A phenylalanine in a helix close to the C terminus is the landmark of this site, part of a hydrophobic patch bordered by charged loops. The target is a 4-fold beta flower domain-containing protein, and the binder is a 123-residue nanobody. All structures and binding outcomes here are computed predictions, not measurements.

Target: MSRYEIRGQELYDQHRRKIATTRGQAIYDSENQRVAFIRGDDLFDTEERRMATLRGSDIYDAESIKVGSLSDVQDAIKGAAVGVMDVALWYCFVR

Starting nanobody: QVQLVETGGGLVQAGGSLRLSCAASGSLSRFFVVGWFRQAPGKEREFVATINRNLGDTYYADSVKGRFTISRDNGKNMVYLQMHSLKPEDTAIYYCAAAKINVPPSAEWYNYWGQGTQVTVSS

A model of the two together, with the target as the first chain:
């Protein structure tokens, strides 16, 4: 299941291709376009609509439905920690 | 700017089949999710099916499960909607849509849209 990897500010897929980068609170795709950002414990799209939130170890969508947990993130992504940016990369590119 | 183009719409008798195709002016691999939505006269644009880049996972609206299949051919840079057992209530304009990241299965979250292709199912 650890077919994705975070190395520094970069997310890699199972073929070791860079599929995202982070800079500050912003998330960029493989073409360096800004596609999302975090603020506090929340993940937003570029129109500032909240897509997900991290509460404790649980991840909820905009309708407060649990969509995963930090253990799901860490199982899927080698090098993932317990922060909302790790959740954001998982939600946007892995889940 | 990437443009999505749908083809394959038309008139078909109830019980018939059609395959819709979606092509992009650039690579579809840049999108995490590609999907189909439809809009019948006097109704809101509704979710039909999506396919994710990750393992090709698919999701369908209940009204089309078992009858429609979404698929992706990365080699041909195409996404398809194969429709079987068509009913008059499937009559709508069908739109291809895409997003660069995973998004909820509602039209307002998608940023890239085709112009639509008409599907008309007659009795």
């Amino acid at each position: 299941m650890s077919r994705y990897e975070i190395r520094g500010q970069e997310l890699y897929d199972q073929h070791r291709r860079k599929i995202a980068t982070t800079r500050g609170q912003a998330i960029y795709d493989s073409e360096n376009q800004r596609v999302a950002f975090i603020r506090g414990d929340d993940l937003f799209d570029t129109e500032e609509r909240r897509m997900a939130t991290l509460r404790g170890s649980d991840i909820y969508d905009a309708e407060s439905i649990k969509v995963g947990s930090l253990s799901d993130v860490q199982d899927a992504i080698k090098g993932a920690a317990v922060g909302v940016m790790d959740v954001a990369l998982w939600y946007c590119f892995v889940r | 700017q990437v443009q999505l183009v749908e083809t394959g719409g038309g008139l078909v008798q109830a019980g018939g089949s059609l395959r819709l195709s979606c092509a992009a002016s650039g690579s579809l691999s840049r999108f995490f999710v590609v999907g189909w939505f439809r809009q019948a006269p006097g109704k809101e644009r509704e979710f039909v099916a999506t396919i994710n880049r990750n393992l090709g996972d698919t999701y369908y609206a209940d009204s089309v499960k078992g009858r429609f299949t979404i698929s992706r051919d990365n080699g041909k840079n195409m996404v398809y909607l194969q429709m079987h057992s068509l009913k008059p209530e499937d009559t709508a304009i069908y739109y291809c849509a895409a997003a660069k990241i995973n998004v909820p299965p509602s039209a307002e979250w998608y940023n890239y849209w085709g112009q639509g292709t008409q599907v008309t199912v007659s009795s």

Numbering runs sequentially along each chain, not by an antibody scheme. At the start, CDR3 lays I101 against the target's V35, M51, C92 and F93, with the binder's K100, N102, E108 and W109 making further contacts. CDR1 contributes R30 and F32, and CDR2 contributes N54. Each mutant is built on, and compared with, the best design so far: the template.

## Mutant 1: P104→N

P104, in CDR3, only grazes the target's Y91. Versus the template, P104→N is predicted to bind better. The asparagine hydrogen-bonds to target D61 and Y91, which proline's side chain cannot do, and this probably explains the gain. The binder's N102 also moves a hydrogen bond from the backbone of target Y91 to that of R95, and its W109 reaches target A62. This becomes the template.

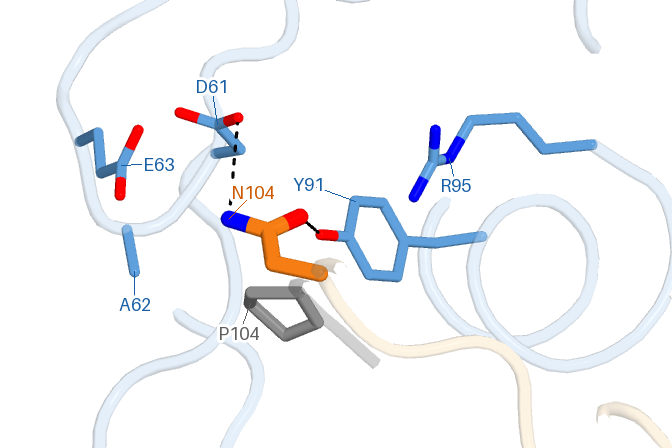
P104→N near target D61 and Y91, with the old side chain gray, the new one orange and target residues blue. The close-ups each come from a single predicted structure, whose polar contacts are dashed; the text goes by what most predictions agree on, which may be fewer bonds.

## Mutant 2: N52→Y, R53→G, W109→E

In CDR2, N52 and R53 brush target R95 and F93, respectively, while W109 in CDR3 lies across target D45, R49, M51 and A62. Together, the mutations render the nanobody a far less potent binder in the prediction. It cannot be placed reliably on the target, so there are no new contacts to read. Trading a broad indole for a carboxylate is a plausible cause, but the three changes cannot be separated. The template stays.

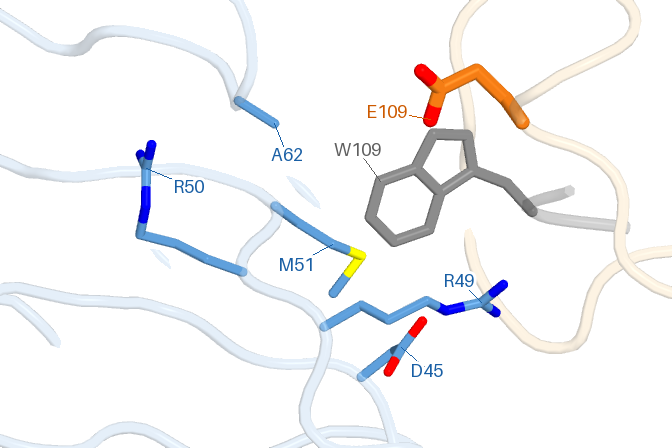
W109→E with target D45, R49, M51 and A62.

## Mutant 3: I101→M, W109→Y

Both positions are in CDR3: I101 sits on the hydrophobic patch, and W109 shares target M51 with it. Once these mutations are introduced, the modelled interaction weakens greatly. Methionine keeps the isoleucine's partners and extends to target A36 and D45. Tyrosine hydrogen-bonds to the backbone of target R50 but gives up A62, and the binder's N104 lets go of target D61. A more flexible chain and a smaller ring may fit less snugly despite the added contacts. Neither is kept.

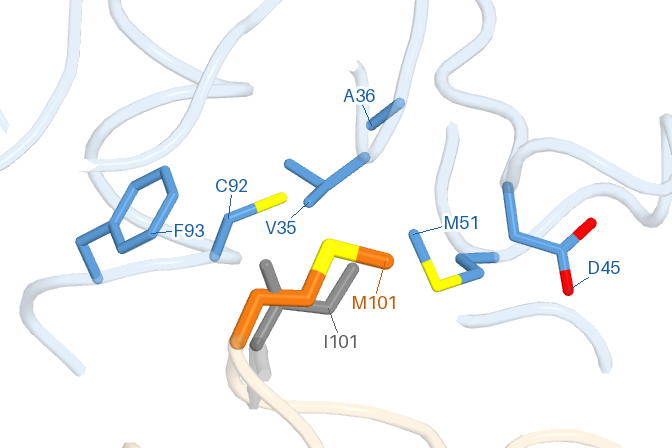
I101→M among target V35, A36, D45, M51, C92 and F93.

## Mutant 4: F32→T

F32, in CDR1, rests against the target's F93. The predicted outcome of F32→T is a destabilized complex. Threonine only skims target C92 and F93, and is probably too short to replace the contact between aromatic side chains. The template keeps F32.

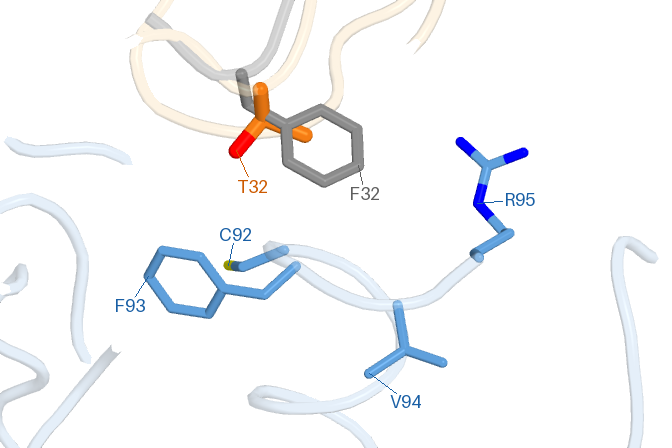
F32→T beside target C92 and F93.

## Mutant 5: K100→I, I101→V

In CDR3, K100 forms salt bridges with target D29 and E31, hydrogen-bonds to Q33 and leans on V35; its neighbour I101 covers the hydrophobic patch. Should both mutations be adopted, the target is expected to be held more weakly. I100 touches target D29 and V35 without any of the polar bonds, and the shorter V101 no longer reaches target M51. The binder's R30 picks up target D29 and Q33, apparently without making up the difference. Either lost charge pairing or lost packing could be responsible, and the pair is dropped.

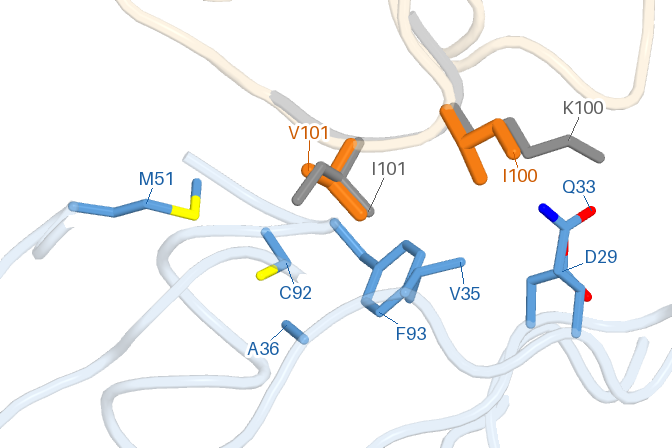
K100→I and I101→V with target D29, Q33, V35, M51 and F93.

## Mutant 6: W109→S

Here W109, the CDR3 residue spanning target D45, R49, M51 and A62, changes alone. W109→S seems to diminish predicted affinity sharply. Serine makes only glancing contact with target D45 and R49, and the binder's N104 trades its bonds to target D61 and Y91 for one to the R50 backbone. The indole probably both buries target surface and steadies CDR3, which would also fit mutants 2 and 3. Tryptophan stays.

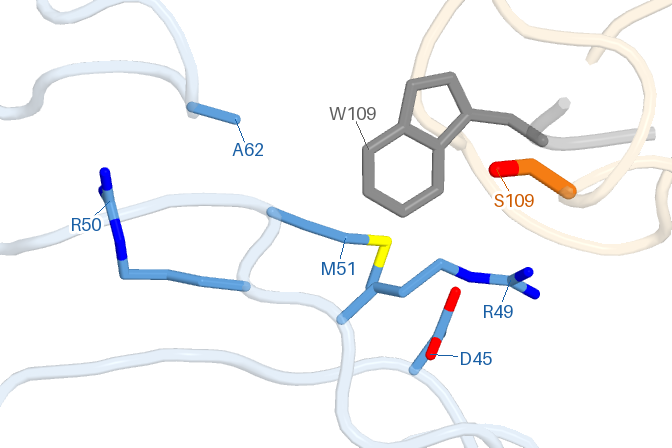
W109→S with target D45, R49, M51 and A62.

## Mutant 7: N102→L, E108→K

In CDR3, N102 lies against target C92, pairs with it backbone to backbone, and hydrogen-bonds to the backbone of target R95. The binder's E108 bonds through its own backbone to target R49. Against the template, this double mutant is computed to bind better.

Leucine keeps the backbone pairing and spreads over target C92, F93, V94 and R95, a largely nonpolar stretch that plausibly suits it. Lysine simply retains the bond to target R49. Elsewhere, the binder's F32 reaches target I19 and its R53 forms a salt bridge with target D13, though its N104 loses the bond to target Y91. Credit belongs to the pair, which enters the template.

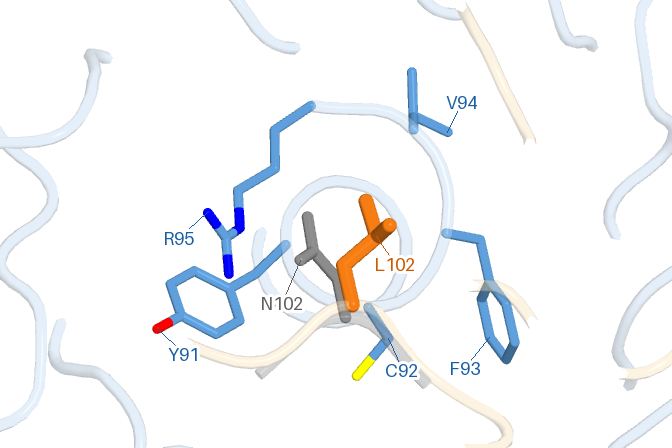
N102→L against target C92, F93, V94 and R95.

## Mutant 8: L102→F, W109→S

Within CDR3, L102 now covers the target's C-terminal residues, and W109 covers target R49, M51 and A62. These mutations render the nanobody far less potent in predicted binding. No trustworthy binding geometry emerges. W109→S was already very costly alone, so this says little about phenylalanine at 102. The template is unchanged.

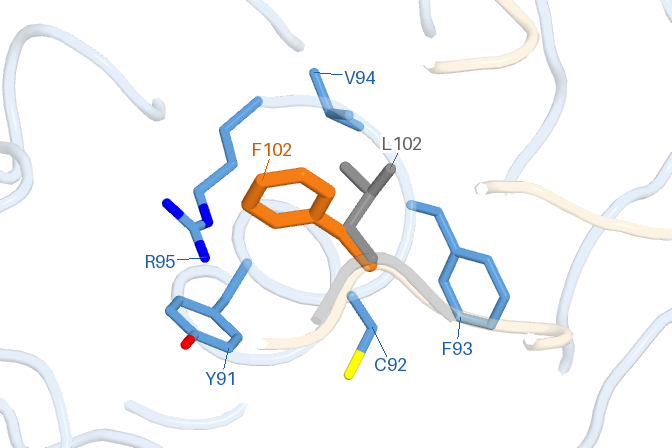
L102→F with target residues Y91 through R95.

## Mutant 9: L55→R

L55, in CDR2, has no consistent contact with the target. Once L55→R is introduced, the modelled interaction strengthens. Arginine hydrogen-bonds to the backbone of target V94 and R95. Its long reach and positively charged hydrogen-bond donors probably suit the backbone oxygens at the end of the target chain. R55 joins the template.

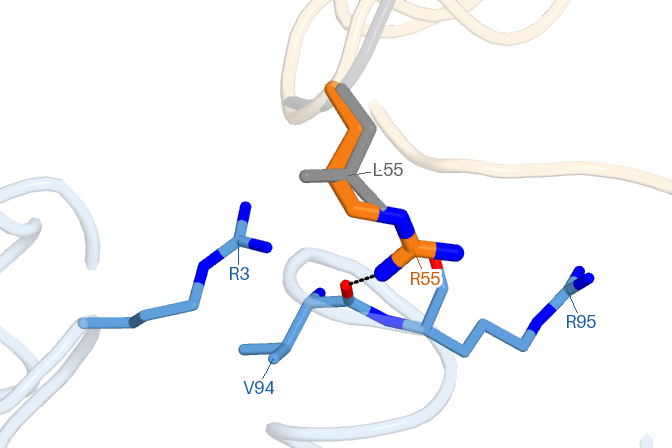
L55→R near target R3, V94 and R95.

## Mutant 10: K108→Y

K108, in CDR3, holds target R49 through its own backbone. The computed outcome of K108→Y is a complex of about the same stability. Tyrosine preserves that hydrogen bond and also lies against target R49, to no evident benefit. A positive charge thus appears unnecessary here. The template retains lysine.

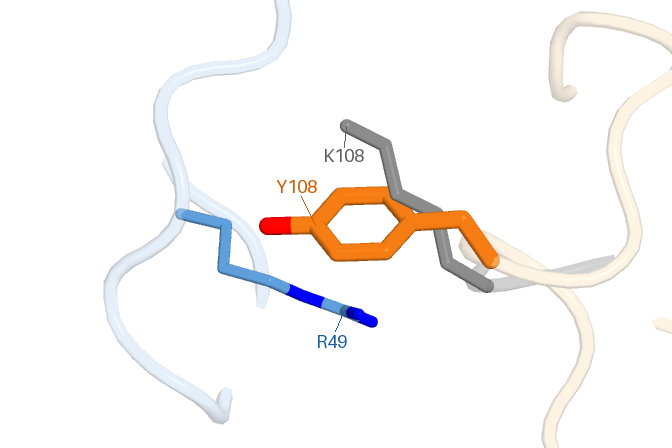
K108→Y beside target R49.

## Mutant 11: I101→L

I101, in CDR3, nestles among target V35, M51, C92 and F93. Should leucine replace it, the target is predicted to be held more weakly. Leucine touches the same residues, and the only contact lost is between the binder's K100 and target V35, so the contacts explain little. Isoleucine's particular length and branching may fit best, consistent with the mutants carrying methionine or valine. I101 remains.

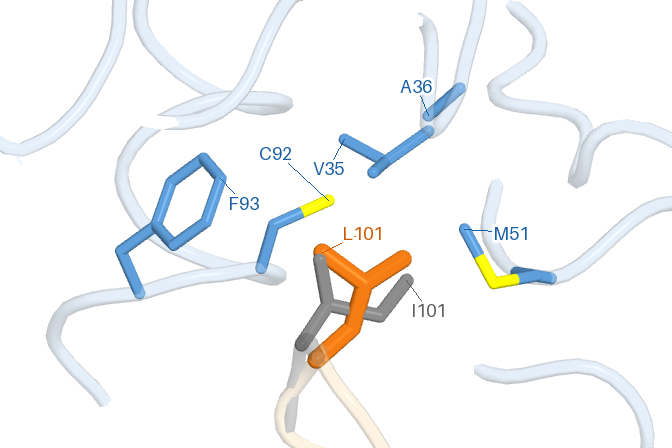
I101→L among target V35, M51, C92 and F93.

## Mutant 12: R55→E

R55, in CDR2, bonds to the backbone of target V94 and R95. R55→E appears to diminish the computed affinity. Glutamate loses those bonds and merely brushes target Q14, while the binder's N54 rearranges its hydrogen bonds. Like the original leucine, a carboxylate has no hydrogen to donate to backbone oxygens, which is the likely problem. Arginine is retained.

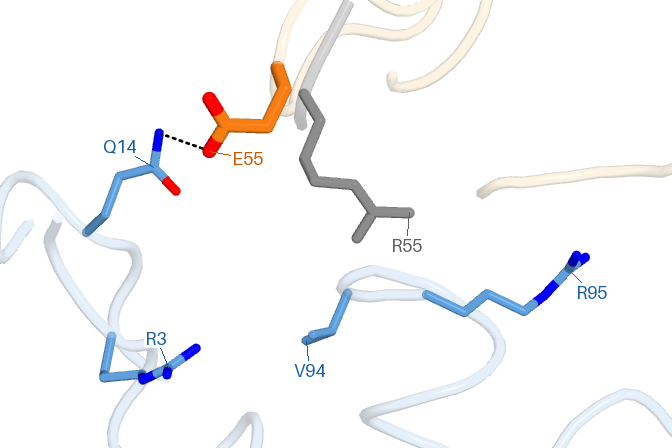
R55→E with target Q14, V94 and R95.

## Mutant 13: V33→T, D57→S, Y110→F

V33 in CDR1, D57 in CDR2 and Y110 in CDR3 all lack lasting contact with the target. Versus the template, the triple mutant is predicted to bind better. The new residues make no lasting contact either, and the binder's K100 slips off target V35, so the contacts do not account for the gain. An indirect effect on loop shape or overall charge is possible. All three are carried forward.

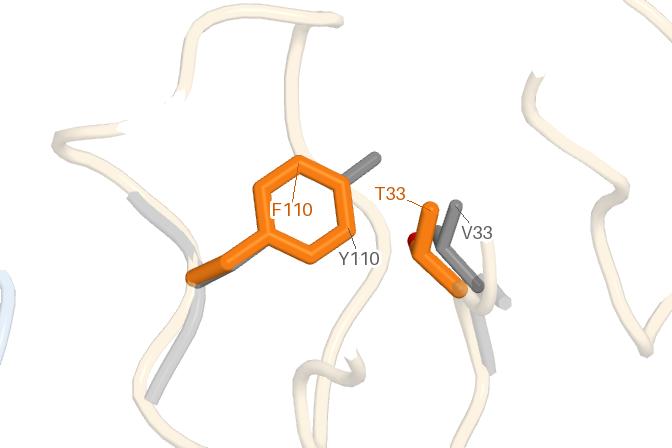
V33→T and Y110→F, with no target residue near enough to be drawn.

## Mutant 14: R30→Y

R30, in CDR1, forms a salt bridge with target E31. R30→Y leaves the nanobody's predicted binding about as potent as before. Tyrosine rests against target E31 instead, so either packing compensates or the salt bridge contributes little. The template keeps arginine.

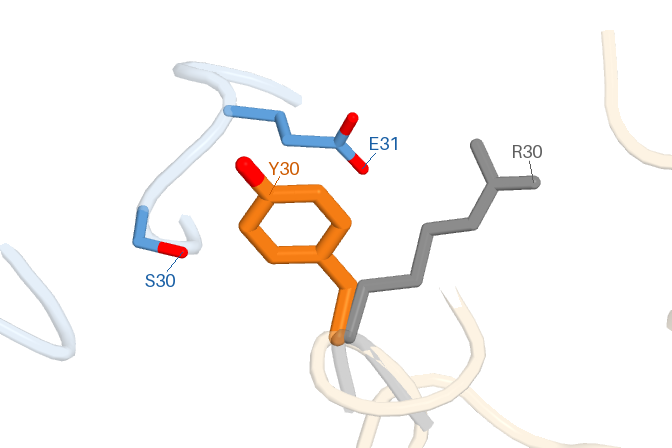
R30→Y beside target S30 and E31.

## Mutant 15: K108→E

This mutation restores the starting glutamate in CDR3, where the backbone of K108 bonds to target R49. Once it is introduced, the modelled interaction weakens. That bond persists, although the binder's L102 loses a backbone hydrogen bond to target R95. Since neutral tyrosine was tolerated, negative charge may be the liability, though no contact shows why. The reversal suggests that E108→K contributed to the gain in mutant 7. Lysine stays.

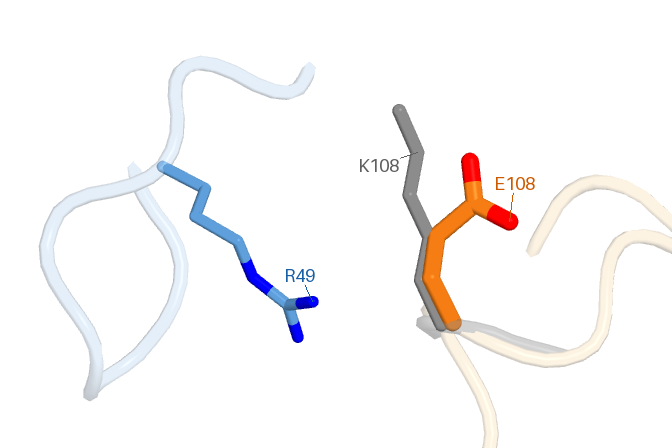
K108→E beside target R49.

## Mutant 16: L102→F, K108→W

In CDR3, L102 lies along target C92 through R95, and K108 makes its backbone bond to target R49. The predicted outcome is a greatly destabilized complex. Phenylalanine gains target Y91 but loses F93 and V94, and the binder's F32 leaves target I19. Tryptophan contacts target R49 much as the tolerated tyrosine did. Suspicion therefore falls on a ring too bulky for position 102, though L102→F was never tested alone. Neither mutation is kept.

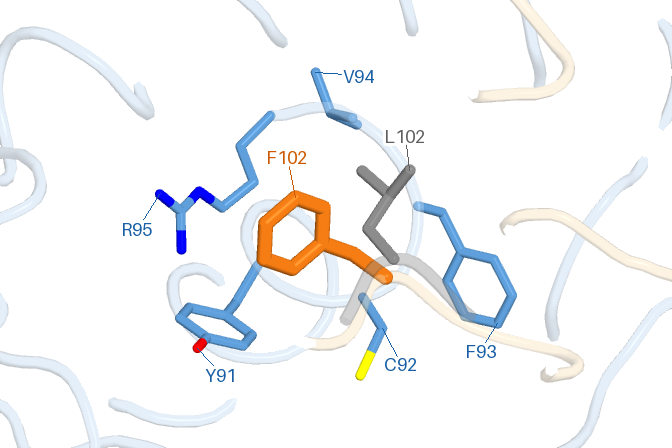
L102→F beside target Y91, C92, F93, V94 and R95.

## The resulting design

The best design is mutant 13, predicted to bind far better than the start, with a confidently modelled interface. It carries V33→T, L55→R, D57→S, N102→L, P104→N, E108→K and Y110→F.

Final nanobody: QVQLVETGGGLVQAGGSLRLSCAASGSLSRFFTVGWFRQAPGKEREFVATINRNRGSTYYADSVKGRFTISRDNGKNMVYLQMHSLKPEDTAIYYCAAAKILVNPSAKWFNYWGQGTQVTVSS

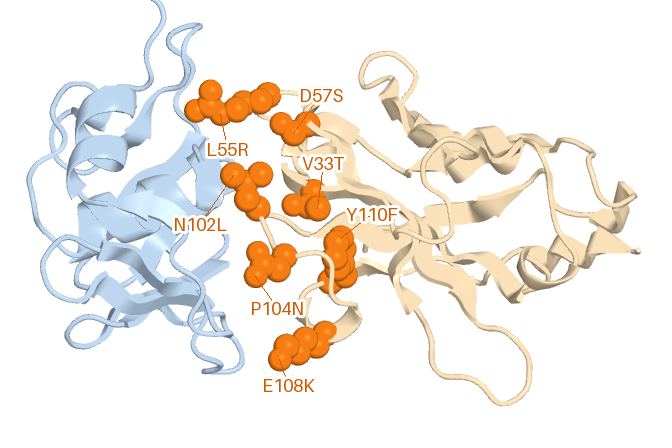
The whole final complex, with the target pale blue, the binder pale orange and side chains that differ from the start as orange spheres.

The predictions favor a closely fitted hydrophobic core on the binder: isoleucine at 101 on target V35, M51, C92 and F93, tryptophan at 109 over target R49, M51 and A62, and phenylalanine at 32 against target I19 and F93. Leucine at 102 appears to suit the target's C-terminal stretch, and lysine at 100 its acidic D29 and E31, although neither position was changed alone.

Around that core, they favor hydrogen-bond donors: asparagine at 104 for target D61, and arginine at 55 for the target's C-terminal backbone. Binder positions 30 and 108 tolerate tyrosine. The predictions argue against shrinking the binder's W109 or F32, reshaping I101 even conservatively, placing glutamate at 55 or 108 and, less certainly, putting phenylalanine at 102.